Side-chain swaps in a minibinder against 3-hydroxylacyl-ACP dehydratase

This site on 3-hydroxylacyl-ACP dehydratase, from a Gammaproteobacteria bacterium, posed a mixed chemical problem: covering nonpolar side chains while accommodating nearby charges and the hydrogen-bonding groups of a strand edge. All structures and outcomes here were computed, and none was tested experimentally.

Target sequence: MKLDRNAICELIPHAGTMCLLDGVETWDENRIICTARTHYSPDNPLRSARGVPAITALEYGAQAMAVHGGLRARIQRRCISNGYLAAVHDARFHIDRLDLVQQPLIIDAVRLISSDMNQIYQIEIRATKLSIAEARLTIINLLELER

Starting 94-residue binder: GKTLIHTNDKKELTLAEPRADLAEVRRRLRADPEIKTVIVEFNSDEATDELVAELKKFIYDELDDIYNDDSDDDSEYTFPLGLGGFTHIISMKK

Initially, the binder's second helix placed K56 and Y60 against target E59, and D64 and D65 against target R50. Its third strand paired with the backbone of target L85 and V88. Each step applied swaps to the incumbent, the best binder so far, and was judged against it.

Step 1 introduced I59M and G82E; predicted binding was enhanced. Binder G82 had grazed target P13, and neither new residue made a lasting contact. However, the pose shifted: in the binder's fourth strand, H88 met target Y84, and S91 formed backbone hydrogen bonds with target A86 and V88. The benefit therefore seemed indirect. Both swaps were kept.

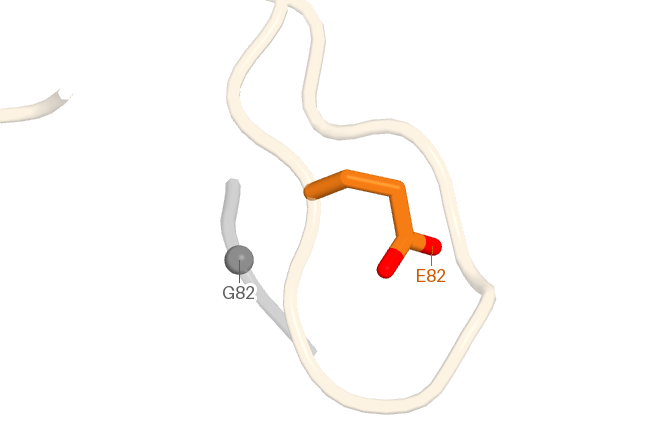
G82E, with the old binder laid onto the new pose and no target residue near enough to draw; close-ups show old side chains gray, new ones orange and target residues blue. Only one of the repeated predictions is pictured each time, with dashes for its possible hydrogen bonds; only those that persist from model to model count as bonds in the text.

For step 2, D49N with S91Y, the bottom line was poorer predicted binding. Binder N49 hydrogen-bonded to the backbone of target A15, where aspartate had simply rested, but Y91 lost serine's pairing with target A86 and V88. The pose moved, and binder K56 and K57 each lost a hydrogen bond. The bulky ring may have disrupted strand pairing. Neither swap was retained.

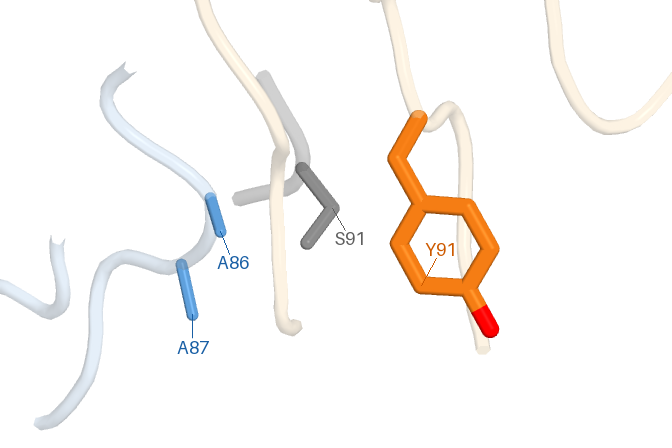
S91Y beside target A86 and A87.

The effect of step 3, K57R with D64M, was neutral for predicted binding, leaving the incumbent in place. In a shifted pose, arginine bonded to the backbone of target P45, whereas lysine had used R47. Methionine kept contact with target I55 but gave up the salt bridge to R50, suggesting that this bridge was dispensable.

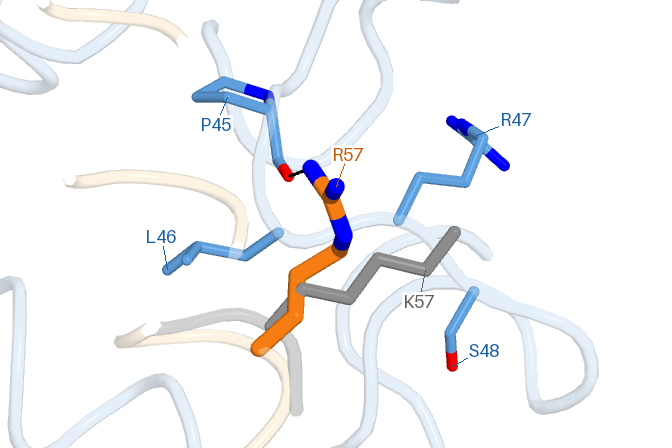
K57R beside target P45, L46, R47 and S48.

Upon E76I and P80V in step 4, the complex was predicted to form far more readily, and this variant became the incumbent. Binder E76 had brushed target H89; neither replacement held a steady contact. Elsewhere, binder I89 gained backbone pairing with target Y84 and packing against L85, while binder D64 reached target P53. Binder F86 lost its contact with target L142, as did binder K93 with target V88. Both replacements are β-branched and may have stabilized the binder's sheet, although their contributions were not separated.

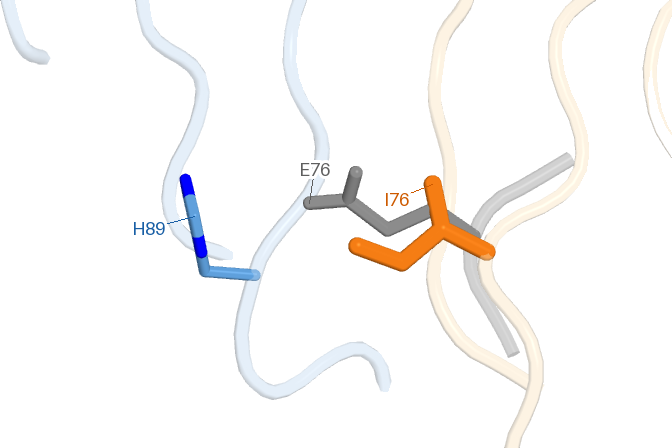
E76I beside target H89.

In the Y67F and H88K variant of step 5, predicted recognition of the target was poorer. Binder F67 only grazed target I55, where tyrosine had made no lasting contact. Lysine replaced histidine's glancing contacts with a salt bridge to target E59, but binder I89 and S91 lost backbone bonds to target Y84 and A86, respectively. The new charge pair apparently could not compensate, and the variant was dropped.

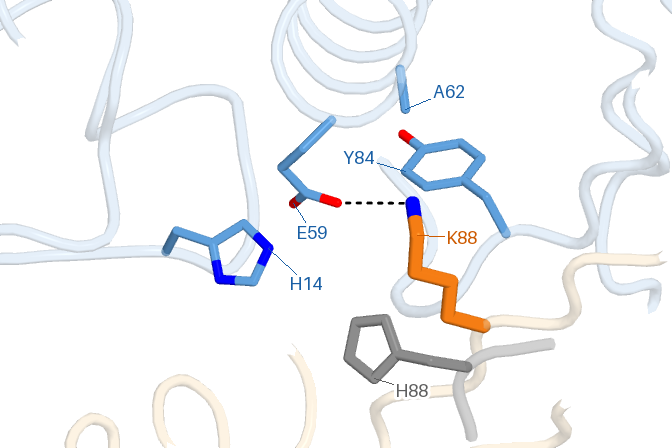
H88K among target H14, E59, A62 and Y84.

Step 6 introduced L63I and D64G; predicted binding was diminished, and the incumbent stood. Isoleucine engaged target I55 more fully than leucine had, while glycine surrendered aspartate's contacts with target R50 and P53. Because the salt bridge had been lost without penalty before, glycine's tendency to loosen helices was a plausible cause, though isoleucine could have contributed.

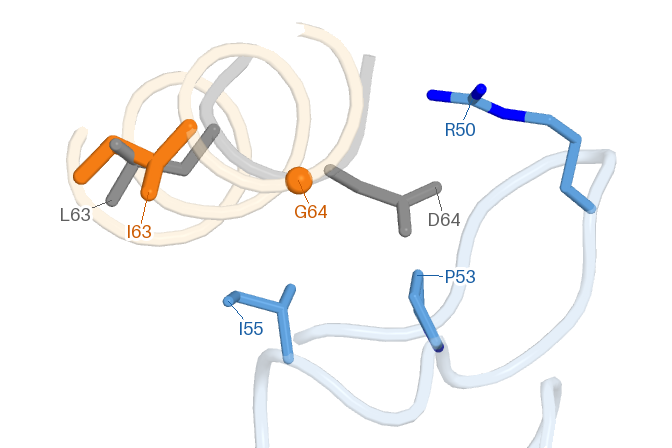
D64G and L63I beside target R50, P53 and I55.

Step 7, K57M with I89W, came down to much poorer predicted binding and was discarded. Methionine still lay against target L46 and S48 but could not donate lysine's hydrogen bond to the R47 backbone. Tryptophan stayed against target L85 but lost isoleucine's backbone pairing with Y84 and A86. Both the helix and the strand thus appeared less well anchored.

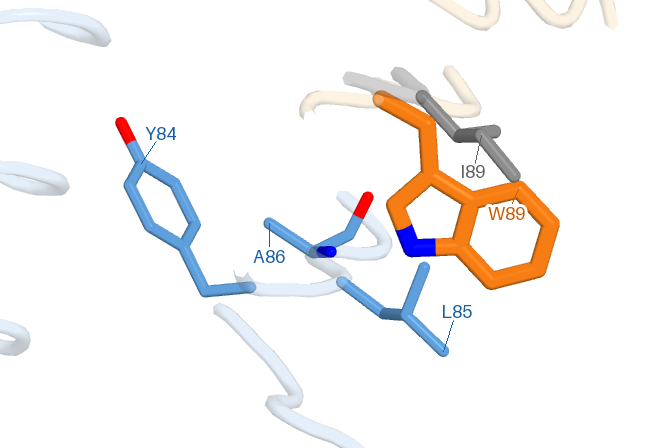
I89W beside target Y84, L85 and A86.

The effect of step 8, A53V with L63N, was strongly unfavorable for predicted binding, so neither was kept. Local contacts offered little explanation: valine, like alanine, met target M18 and P45, and asparagine, like leucine, skimmed target I55. Yet binder D49 left target A15, and binder Y60 left target L46 and T56. Added bulk or the loss of a nonpolar side chain may have unsettled the helix.

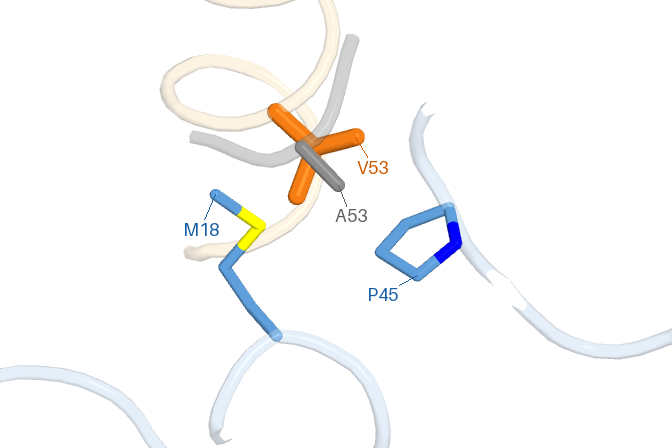
A53V beside target M18 and P45.

Upon K57I and D64F in step 9, the complex was expected to form far less readily, and the incumbent remained. Isoleucine retained only target L46 among lysine's partners, while phenylalanine exchanged target R50 and P53 for I55. Binder M92 also lost its contact with target I55. Removing two polar attachments together may have cost more than nonpolar packing returned.

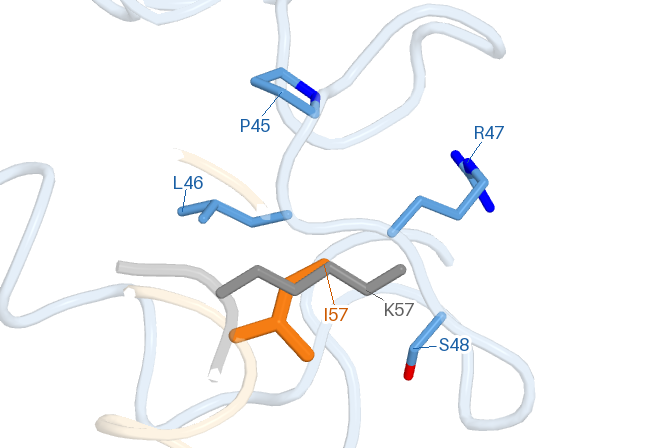
K57I beside target P45, L46, R47 and S48.

In the A16E and D73E variant of step 10, predicted recognition was intact. These positions, in the binder's first helix and a loop, had no persistent target contact before or after, consistent with their tolerance. Binder K56 gained packing against target M18, but the swaps were not adopted.

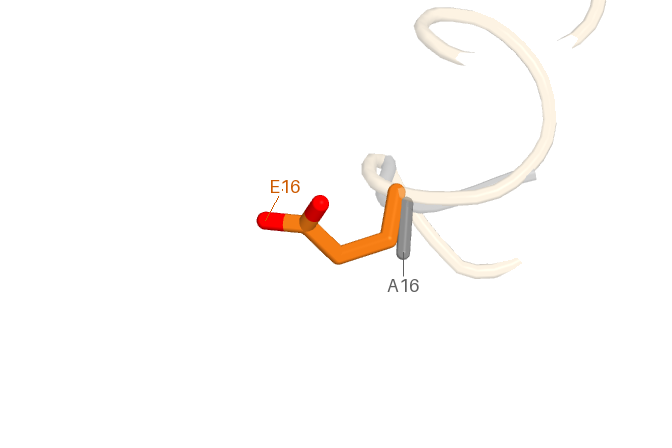
A16E, with no target residue close enough to draw.

Step 11 introduced Y60R and D64M; predicted binding was greatly diminished, and both were rejected. Binder Y60 had nestled against target L46, I55, T56 and E59, hydrogen-bonding to that glutamate's side chain and backbone. The variant could not be placed reliably, so its contacts were unknown. Since D64M had been tolerated in step 3, suspicion fell on losing tyrosine's combination of ring and hydroxyl.

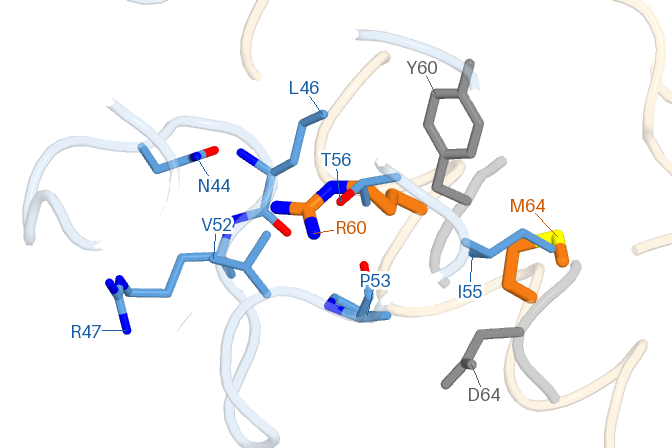
Y60R and D64M laid onto the earlier pose, near target residues including L46, P53, I55 and T56.

For step 12, D49I with D64E, the bottom line was essentially unaffected predicted binding and no change of incumbent. Isoleucine extended aspartate's contact with target A15 to G16. Glutamate preserved the bridge to target R50 while leaning on I55 instead of P53. Binder K57 lost its bond to target R47, perhaps offset by gains such as binder V52 meeting target M18.

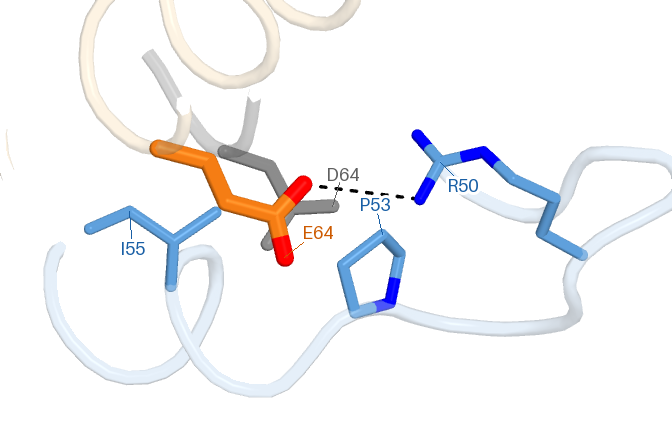
D64E beside target R50, P53 and I55.

The effect of step 13, K56F with L63E, was strongly unfavorable for predicted binding, and the pair was set aside. No dependable pose emerged. Phenylalanine could reproduce neither lysine's hydrogen bond to target H14 nor its salt bridge to E59, while glutamate put charge where leucine had bordered the target's nonpolar I55. Either could have been responsible.

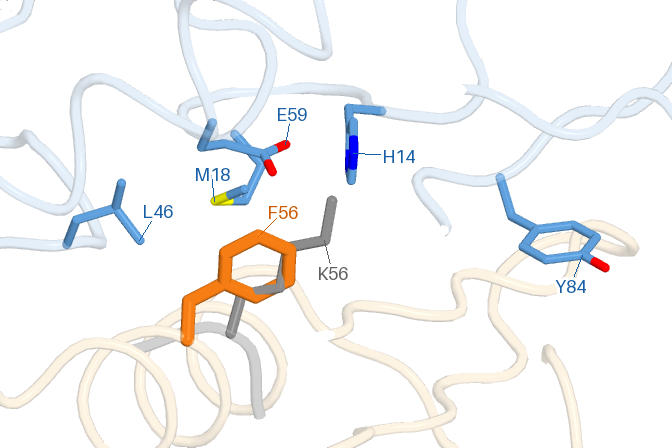
K56F near target H14, M18, L46, E59 and Y84.

Upon D64N and H88Q in step 14, the complex was predicted to form about as readily, and the incumbent stayed. Asparagine lay against target P53 and I55 without the R50 bridge, again suggesting that charge was optional here. Glutamine, like histidine, made only fleeting contacts. Binder I89 lost its hold on target Y84 and L85 without evident cost.

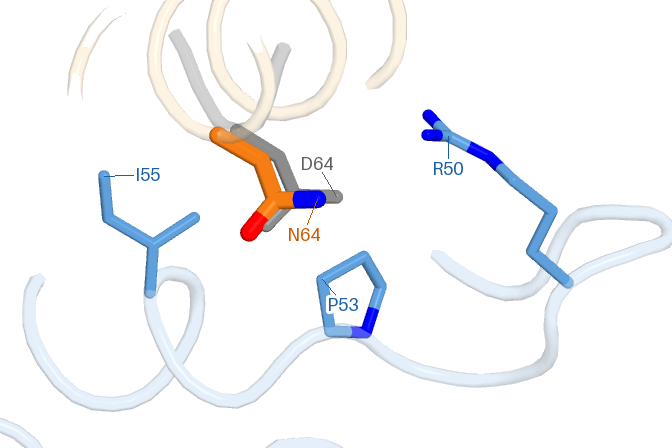
D64N beside target R50, P53 and I55.

In the D61V and H88N variant of step 15, predicted recognition was far poorer, and neither swap was kept. Binder D61 had only brushed target S48, R50 and P53, as binder H88 had target H14 and Y84. The variant had no reliable pose, and those faint contacts did not explain the loss.

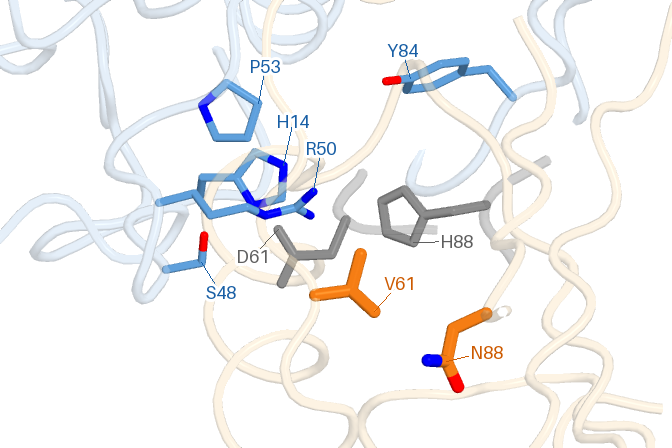
H88N and D61V laid onto the earlier pose, near target H14, S48, R50, P53 and Y84.

The best design carried I59M, E76I, P80V and G82E, had a confidently modelled interface, and was predicted to bind far better than the start.

Final sequence: GKTLIHTNDKKELTLAEPRADLAEVRRRLRADPEIKTVIVEFNSDEATDELVAELKKFMYDELDDIYNDDSDDDSIYTFVLELGGFTHIISMKK

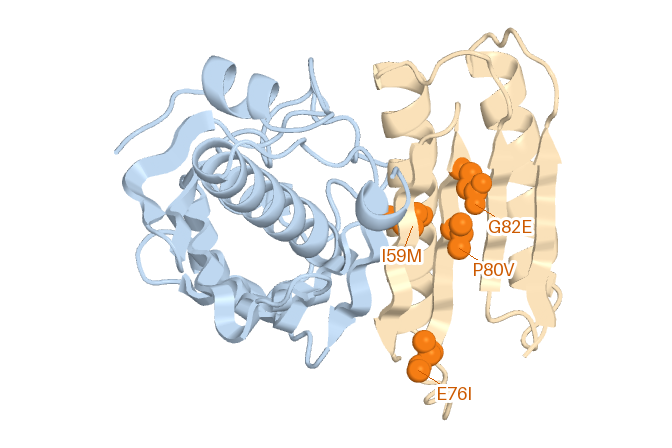
The final complex, with the target pale blue, the binder pale orange and side chains differing from the start as orange spheres.

Overall, the predictions favored a helix and a strand acting together. On the binder's helix, they favored aromatic Y60 against target L46, I55, T56 and E59, positive K56 beside target H14 and E59, and lysine or arginine at 57 near the target's loop backbone. Small A53 fitted target M18 and P45. Binder D64 and D65 paired with target R50, although positions 64 and 49 both tolerated some uncharged replacements.

On the binder's fourth strand, T87, I89 and S91 paired with the backbone of target Y84, A86 and V88, while nonpolar binder M92 covered target I55, L58 and V88. The retained swaps apparently supported this arrangement without steady contacts of their own. With the caveat that all swaps came in pairs, the predictions disfavored large aromatics at binder positions 89 and 91, nonpolar residues at 56 and 57, polar residues at 63, glycine at 64 and arginine in place of Y60.